Engineer: The surface our nanobody covers on the target, a DUF3168 domain-containing protein, runs from an alanine-rich helix across a short strand into proline-containing loops.

The target sequence is MSEIKINAALVAGLAAAALGVPTAEEGTNFTPPAVSLPWAAWFNLPADTDVASLGVGGMDETVGVFQVDLNYPLNGGTKAILTAVQKLRDYFVAGRSLVYQTQCVHIERVTRNNLRPVDGWQQINVSIYYSANTIRPEV

The starting binder is EVQLVESGGGLVQAGGSLRLSCAASGSITNVFQVGWYRQAPGKQRVVVASINSLDITNYSNSVKGRFTISRDNAKNTVYLQMNSLKPEDTAVYYCWLVLLRGGMYWGQGTQVTVSS

Folding the sequences together gives this model.
């Protein structure tokens, strides 16, 4: 399924960004570690699918947000969490193409919110906007 | 379910070497990431090293150049080669593993003691 391949491409990109902290899918059986340990969570928020071409074997365009939540120790200063933001920005540059099993995912832009305390961690949510074209199955 | 079992800990003199192993068993599918953290007596837990599904490694500054993380996918085992050990490396070492779609798992730990 194309959404599974889109997720796989984005997660492979996350591996390439190499945050170096435990990083898990949001909503899996994951207990956050002690507040002294940094960690990250990711999830994919597909927003829309539009027809990119017509006819048998045509394409659809899917757009969405790949979100990475960075959680770092609250009293350790901000250098480590901002370095993690930069690792994501350096890998997920606008115009980069990620490929998994012929599925291509194009990175459009990266944004983030302001750092804030959450449940004993300092947190930044990083939003990675992407697009992907998928081929409709032939009949 | 995944179980992690650490081994290879022990007592070693400063400047010595140890190799830790972490064997994973159970329902292992797509491993996204494995690593080690440690906890010294009276101290908080800290990340030591990690290796991900692309074999990209990360190390804390305190161990960089002295420790090497590696893995053997055929044996579902991860290793931490610890060289030039210092008394400050004395801790319980825990491995951890993240499955792509199955959450995170922790080992029970192995004691490393570095005498001066």
């Amino acid at each position: 399924m194309s959404e599974i391949k889109i997720n796989a491409a984005l997660v492979a990109g996350l591996a390439a960004a190499a945050l170096g902290v435990p990083t898990a899918e949001e909503g899996t059986n994951f207990t956050p570690p002690a507040v002294s340990l940094p960690w990250a969570a990711w999830f994919n928020l597909p927003a829309d699918t539009d027809v990119a071409s017509l006819g048998v074997g045509g394409m659809d365009e899917t757009v969405g947000v790949f979100q990475v939540d960075l959680n770092y120790p609250l009293n350790g200063g901000t250098k480590a969490i901002l370095t993690a933001v930069q690792k994501l920005r350096d890998y997920f540059v606008a115009g980069r193409s990620l490929v998994y099993q012929t599925q291509c995912v194009h990175i459009e832009r990266v944004t983030r919110n302001n750092l804030r305390p959450v449940d004993g961690w300092q947190q930044i949510n990083v939003s990675i906007y992407y697009s992907a074209n998928t081929i409709r199955p032939e009949v | 379910e995944v179980q992690l079992v650490e081994s290879g800990g022990g007592l070693v003199q400063a400047g010595g070497s140890l190799r830790l192993s972490c064997a994973a068993s159970g329902s292992i599918t797509n491993v996204f990431q494995v690593g080690w953290y440690r906890q010294a007596p009276g101290k908080q837990r800290v990340v030591v090293a990690s290796i991900n599904s692309l074999d990209i490694t990360n190390y804390s500054n305190s161990v960089k150049g002295r420790f090497t993380i590696s893995r053997d996918n055929a044996k579902n085992t991860v290793y931490l080669q610890m060289n030039s050990l210092k008394p400050e490396d004395t801790a319980v070492y825990y491995c951890w593993l993240v499955l792509l779609r199955g959450g995170m798992y922790w080992g029970q730990g192995t004691q490393v003691t570095v005498s001066s």

What holds them together?

Analyst: Every structure and outcome here is computed rather than measured. Numbering is sequential along each chain, not by antibody convention. The binder's CDR1 and CDR2 loops cover the helix, CDR3 lies along the strand and adjoining loops, and framework residues meet target Pro33, Ser36, Leu37 and Pro38.

Engineer: The first round makes binder edits Phe32→Met, Ile56→Val, Trp96→Lys and Val98→His. On the target, Phe32's partners are Val11, Ala15 and Thr23, Ile56's are Ala16 and Ala18, Trp96's is Pro22, and Val98's is Ala24. Is complex formation favoured or disfavoured?

Analyst: Strongly disfavoured in the prediction, with no reliable pose. Polar side chains probably suit this nonpolar patch poorly. The starting design remains the current lead.

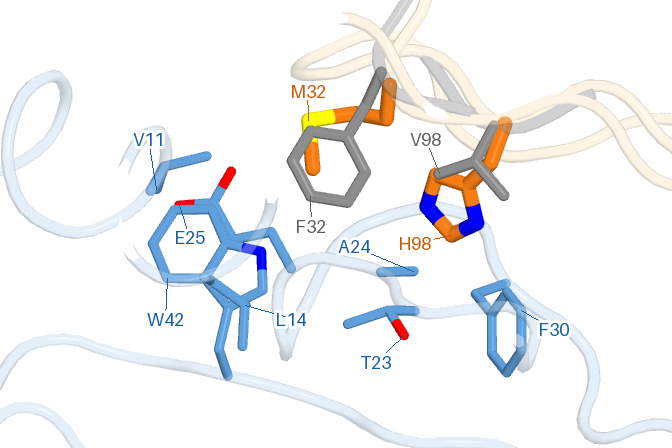
Phe32→Met and Val98→His, overlaid on the earlier pose near target Val11, Thr23 and Ala24, with old side chains gray, new ones orange and target residues blue. In every panel, a dashed line is a polar contact in that particular model; a bond that most other predictions lack is treated as absent in the text.

Engineer: Next come Leu54→Tyr and Val98→Thr. The leucine rests on target Ala15 and Ala16, the valine on Ala24. Does this variant bind less well than the current lead?

Analyst: No, it is predicted to bind better, and both edits carry forward. Tyr54 covers target Ala12 and Ala15. Thr98 keeps target Ala24 and hydrogen-bonds to the Thr23 backbone, while binder Phe32 gains target Trp42. Threonine adds a hydroxyl to valine's shape, plausibly suiting an exposed strand, though either edit could be responsible.

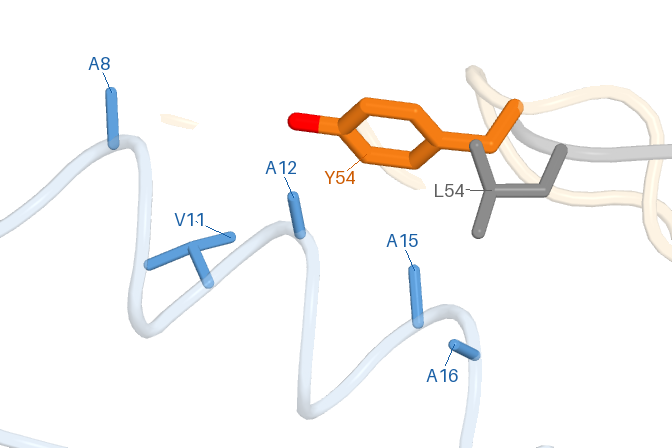
Leu54→Tyr beside target Ala12, Ala15 and Ala16.

Engineer: Binder Asn52 hydrogen-bonds to target Ala15's backbone, Ile56 touches target Ala16, and Trp96 and Met104 share target Pro22. Is binding lower or higher after Asn52→Phe, Ile56→Val, Trp96→Ile and Met104→Ile?

Analyst: Predicted binding is much lower, without a dependable pose. Phenylalanine cannot make asparagine's side-chain hydrogen bond, which may contribute, but no edit is isolated.

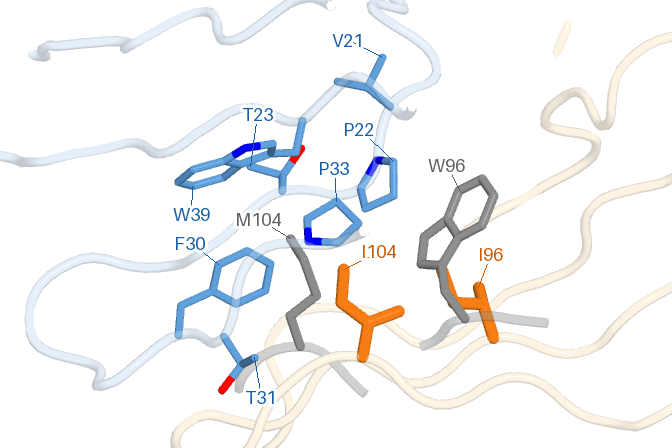
Met104→Ile and Trp96→Ile near target Pro22, Phe30 and Pro33.

Engineer: Binder Leu100 sits against target Val11, and Gly102 grazes target Glu25 and Thr28. Do Leu100→Ala and Gly102→Met give the target a stronger partner?

Analyst: No, a far weaker predicted partner, with uncertain placement. Alanine may leave a gap, or methionine may crowd the loop.

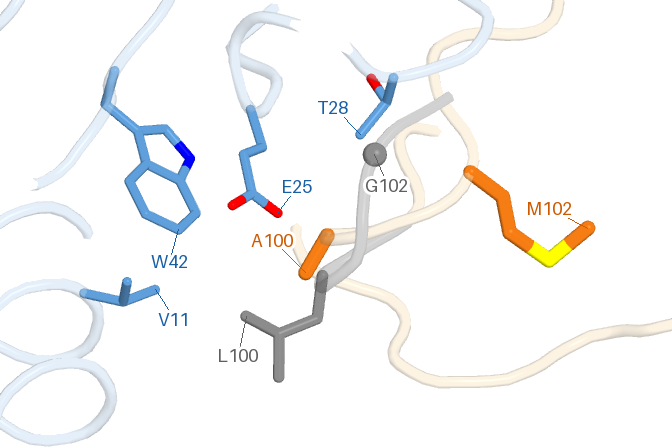
Leu100→Ala and Gly102→Met near target Val11, Glu25 and Thr28.

Engineer: Take Leu100→Ile with Gly103→Met. The leucine meets target Val11, and this glycine brushes Ala24, Thr28 and Asn29. Would the variant bind less well?

Analyst: Yes, far less well as modelled, and no convincing pose emerges. The loop may need glycine's small size or flexibility at 103.

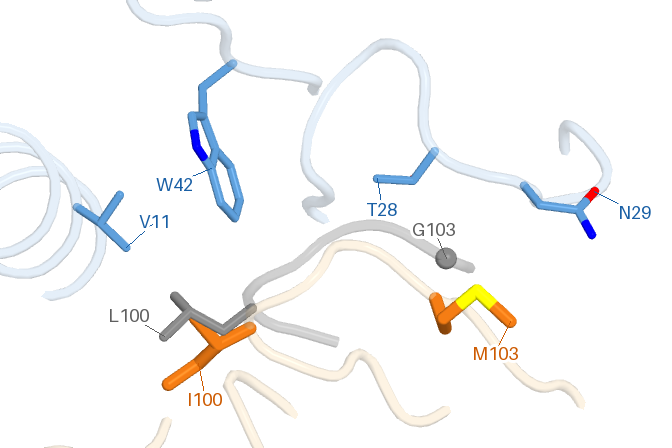
Gly103→Met and Leu100→Ile near target Val11, Thr28 and Asn29.

Engineer: Do Phe32→Leu and Trp96→Asp leave binding intact? The phenylalanine contacts target Val11, Ala15, Thr23 and Trp42, and the tryptophan covers Pro22.

Analyst: No, they severely impair predicted binding, leaving the pose unresolved. Losing aromatic surface and putting a charge against proline are both plausible costs.

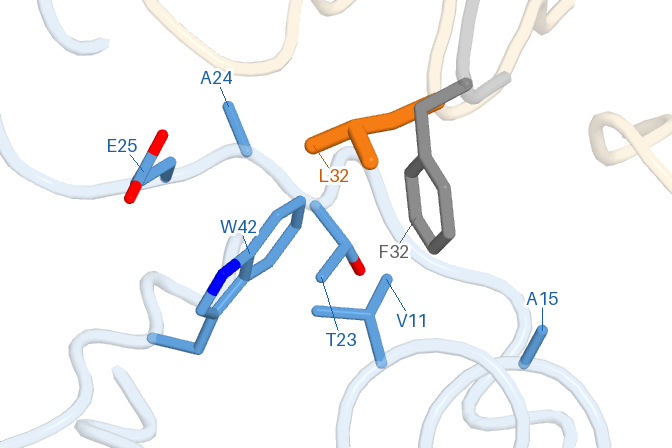
Phe32→Leu, overlaid on the earlier pose near target Val11, Ala15, Thr23 and Trp42.

Engineer: Asn52→Lys and Gly102→His replace an asparagine bonded to target Ala15's backbone and a glycine skimming Glu25 and Thr28. Is association favoured?

Analyst: It is computed to be heavily disfavoured, with no trustworthy pose. Both replacements are larger and may not fit so near the target.

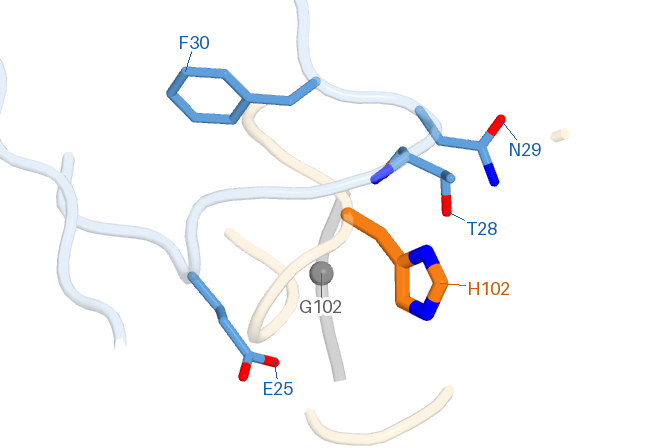
Gly102→His, overlaid on the earlier pose near target Glu25, Thr28 and Asn29.

Engineer: Now Ile56→Ser, Leu100→Glu, Arg101→Asp and Tyr105→Phe. In order, the old residues contact target Ala16 and Val11 and lightly touch Glu25 and Asn29. Does this bind less well?

Analyst: Yes, predicted binding falls sharply. Ser56 only skims the helix, Glu100 loses target Val11, and binder Trp106 loses a hydrogen bond to target Thr31. Both new carboxylates lie near target Glu25, suggesting charge repulsion.

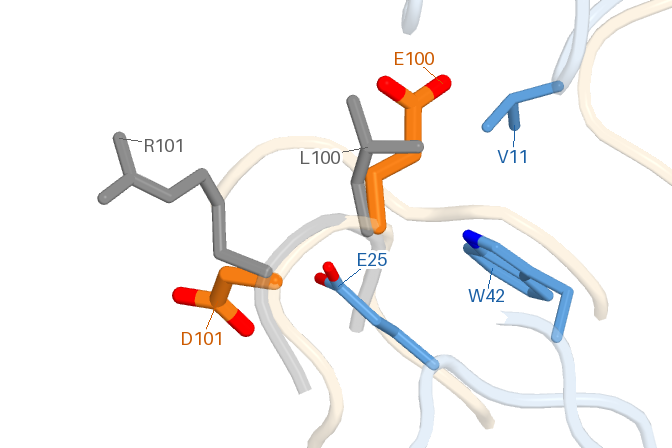
Leu100→Glu and Arg101→Asp near target Val11, Glu25 and Trp42.

Engineer: Is binding lower or higher after Gly102→Arg and Tyr105→Leu? The glycine just reaches target Glu25 and Thr28, the tyrosine Asn29.

Analyst: Far lower, by prediction. Arg102 grazes target Thr28, and Leu105 has no lasting contact. These small contact changes don't explain the drop.

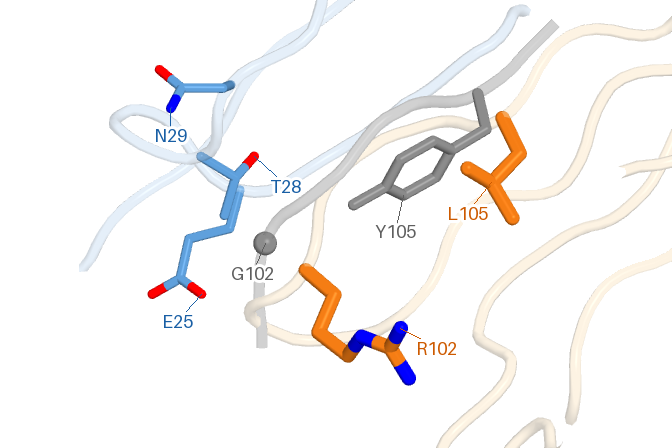
Gly102→Arg and Tyr105→Leu near target Glu25, Thr28 and Asn29.

Engineer: Binder Gln33 hydrogen-bonds to the target backbone at Val21 and Thr23, as binder Asn58 does at Ala18. Do Gln33→Val and Asn58→Asp make a stronger partner?

Analyst: No, a much weaker one is expected, with no settled pose. Neither new side chain normally donates hydrogen bonds, so target carbonyls probably lose their partners.

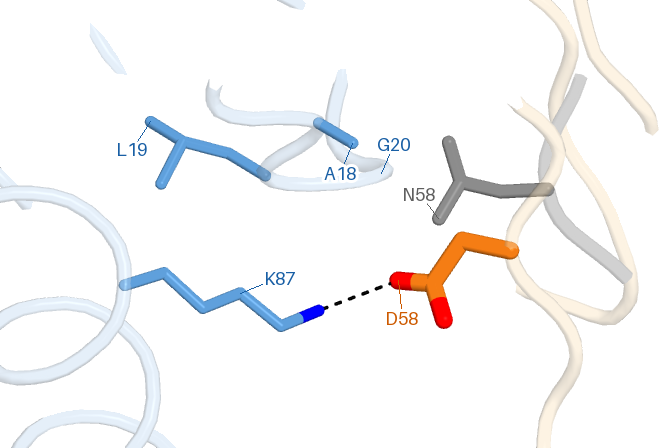
Asn58→Asp near target Ala18, Gly20 and Lys87.

Engineer: Consider Phe32→Leu, Tyr54→Ser, Ile56→Leu and Gly102→Tyr. The first three old residues cover the target helix between Val11 and Ala16, while the glycine borders Glu25 and Thr28. Would this bind less well?

Analyst: Yes, much less well in the prediction, which cannot place it reliably. Thinner packing over the helix or added bulk at 102 could be responsible.

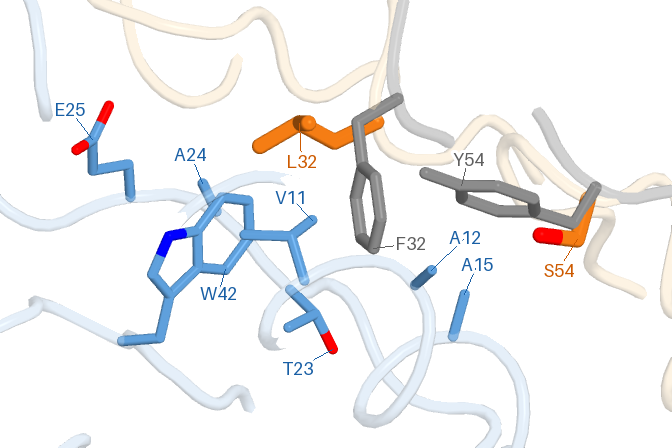
Phe32→Leu and Tyr54→Ser, overlaid on the earlier pose near target Val11, Ala12 and Ala15.

Engineer: Binder Phe32 and Leu100 share target Val11, Trp96 covers target Pro22, and Arg101 brushes target Glu25. Does binding survive Phe32→Val, Trp96→Tyr, Leu100→Val and Arg101→Lys intact?

Analyst: No, modelled binding is badly impaired and the pose is uncertain. Every side chain shrinks, suggesting that similar chemistry cannot make up for lost reach.

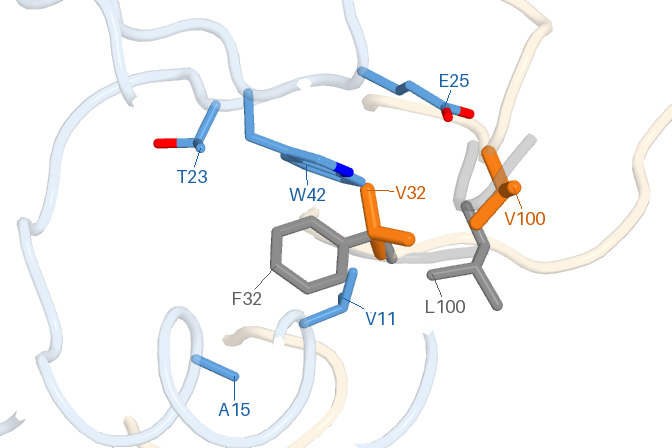
Phe32→Val and Leu100→Val, overlaid on the earlier pose near target Val11, Ala15 and Trp42.

Engineer: Binder Tyr54 lies on target Ala12 and Ala15, and Arg101 still grazes target Glu25. Do Tyr54→Leu and Arg101→Gly favour or disfavour the complex?

Analyst: They favour it in the prediction, and this becomes the current lead. Leu54 returns to target Ala15 and Ala16, and its neighbours Asn52 and Ile56 regain packing on target Ala15 and Ala18. Gly101's backbone hydrogen-bonds to target Glu25, and binder Phe32 adds target Leu14. Closer seating of CDR2 or a more flexible CDR3 may explain the gain.

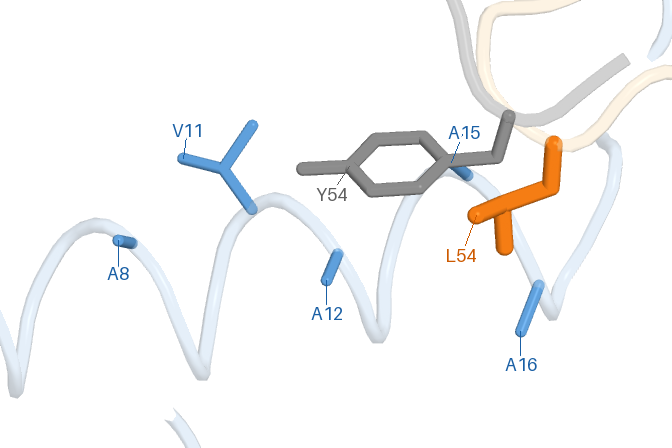
Tyr54→Leu beside target Ala12, Ala15 and Ala16.

Engineer: Trp96→Leu and Gly101→Arg replace the ring on target Pro22 and the glycine bonded to Glu25. Does this bind less well than the current lead?

Analyst: Yes, far less well as computed. Leu96 still touches target Pro22 and Arg101 forms a salt bridge with target Glu25, but Phe32 loses target Trp42 and Gln33 loses its bond to target Thr23. Earlier leads carry Arg101, so losing tryptophan is the likelier cause.

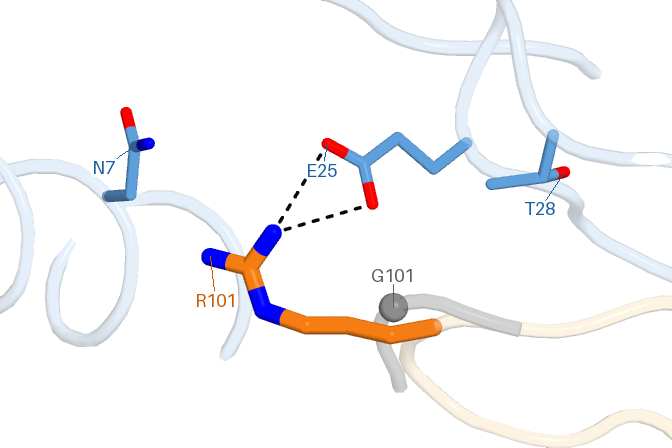
Gly101→Arg near target Asn7, Glu25 and Thr28.

Engineer: Is binding lower or higher after Leu100→Ile, Gly101→Arg, Gly102→Ser and Met104→Ile? The leucine now rests on target Trp42, the glycine backbones bond to Glu25 and Thr28, and the methionine spans Pro22, Thr23, Ala24 and Phe30.

Analyst: Predicted binding is higher, and all four edits enter the current lead. Ile100 meets target Val11, while Arg101 only brushes the target. Ser102 and Ile104 pair their backbones with target Asn29, and Ile104 keeps target Pro22, Ala24 and Phe30. Beta-branched isoleucine may encourage the extended backbone suited to that pairing, though no single edit can take the credit.

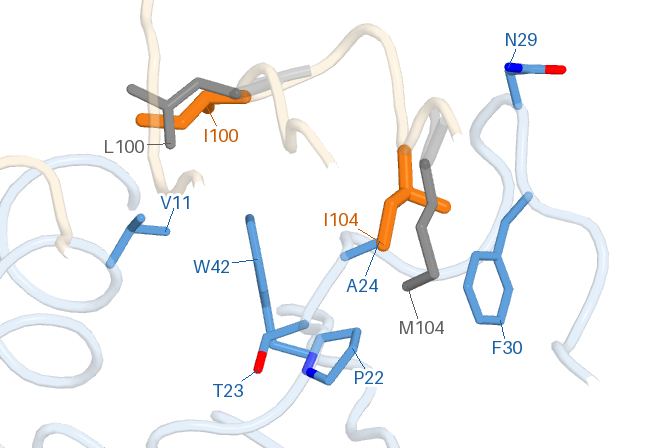
Met104→Ile and Leu100→Ile near target Val11, Pro22, Asn29 and Phe30.

Engineer: With those isoleucines on target Val11 and around Asn29, do Ile100→Pro and Ile104→Met give the target a stronger partner?

Analyst: No, a weaker predicted one, so the current lead stands. Pro100 makes no stable contact, and Met104 packs but lacks the hydrogen bonding to target Asn29. Either loss could matter.

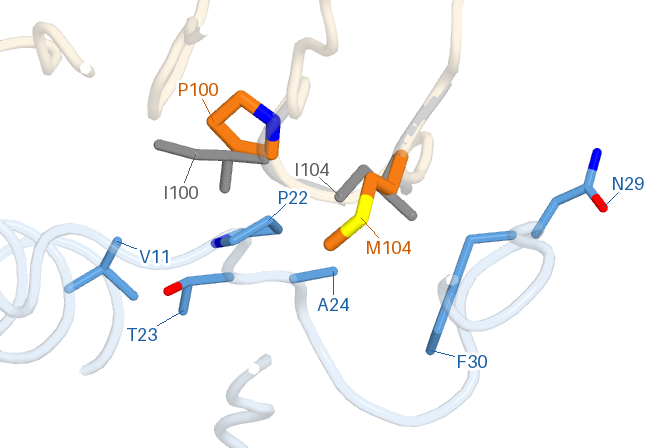
Ile104→Met and Ile100→Pro near target Val11, Asn29 and Phe30.

Engineer: Binder Phe32 nestles between the target's helix, Thr23 and Trp42, and Asn58 bonds to target Ala18. Binder Arg101 and Tyr105 skim the target around Thr28 and Asn29. Would Phe32→Thr, Asn58→Tyr, Arg101→Lys and Tyr105→Phe weaken binding?

Analyst: Yes, greatly, according to the prediction, and no credible pose remains. Losing the ring at 32 or the amide at 58 seems likelier to matter than the conservative edits.

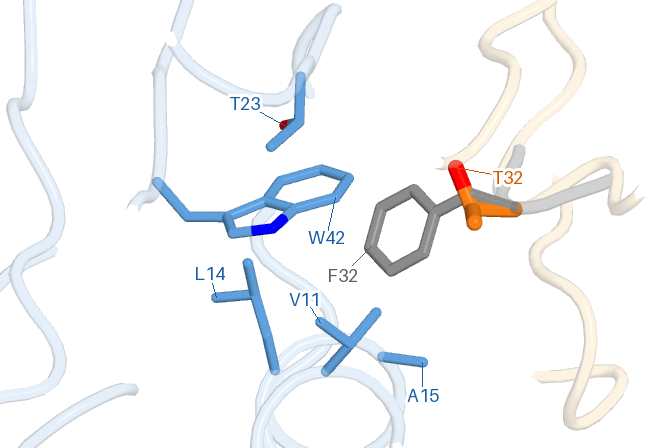
Phe32→Thr, overlaid on the earlier pose near target Val11, Leu14, Ala15 and Trp42.

Engineer: Which design is best overall?

Analyst: The one carrying Val98→Thr, Leu100→Ile, Gly102→Ser and Met104→Ile, with Leu54 and Arg101 back as they began. It has a confidently modelled interface and is predicted to bind far better than the start.

Its sequence is EVQLVESGGGLVQAGGSLRLSCAASGSITNVFQVGWYRQAPGKQRVVVASINSLDITNYSNSVKGRFTISRDNAKNTVYLQMNSLKPEDTAVYYCWLTLIRSGIYWGQGTQVTVSS

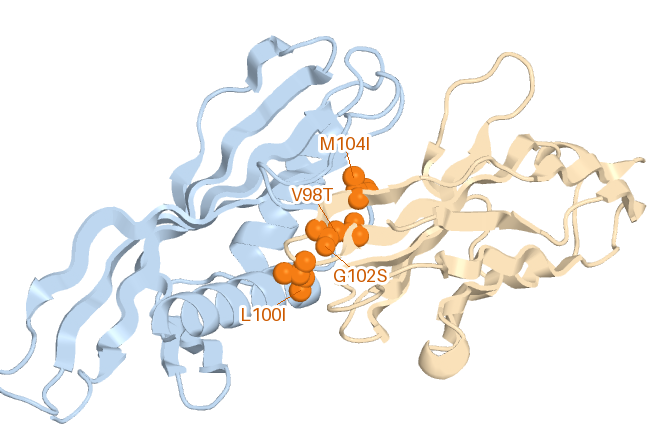
The whole final complex, target pale blue and binder pale orange, with side chains that differ from the start as orange spheres.

Engineer: What does this target want from a binder?

Analyst: The predictions favour nonpolar packing combined with hydrogen bonds to the target's backbone, though grouped edits make each preference an inference. For packing, they favour the binder's large aromatics, Phe32 between helix and strand and Trp96 on target Pro22, with aliphatic side chains at 54, 56, 100 and 104. For hydrogen bonding, they favour amides at 33, 52 and 58, threonine at 98, and a CDR3 backbone paired with target Asn29.

They argue against shrinking those aromatics, replacing those amides, adding bulk at 102 or 103, or placing acidic side chains near target Glu25.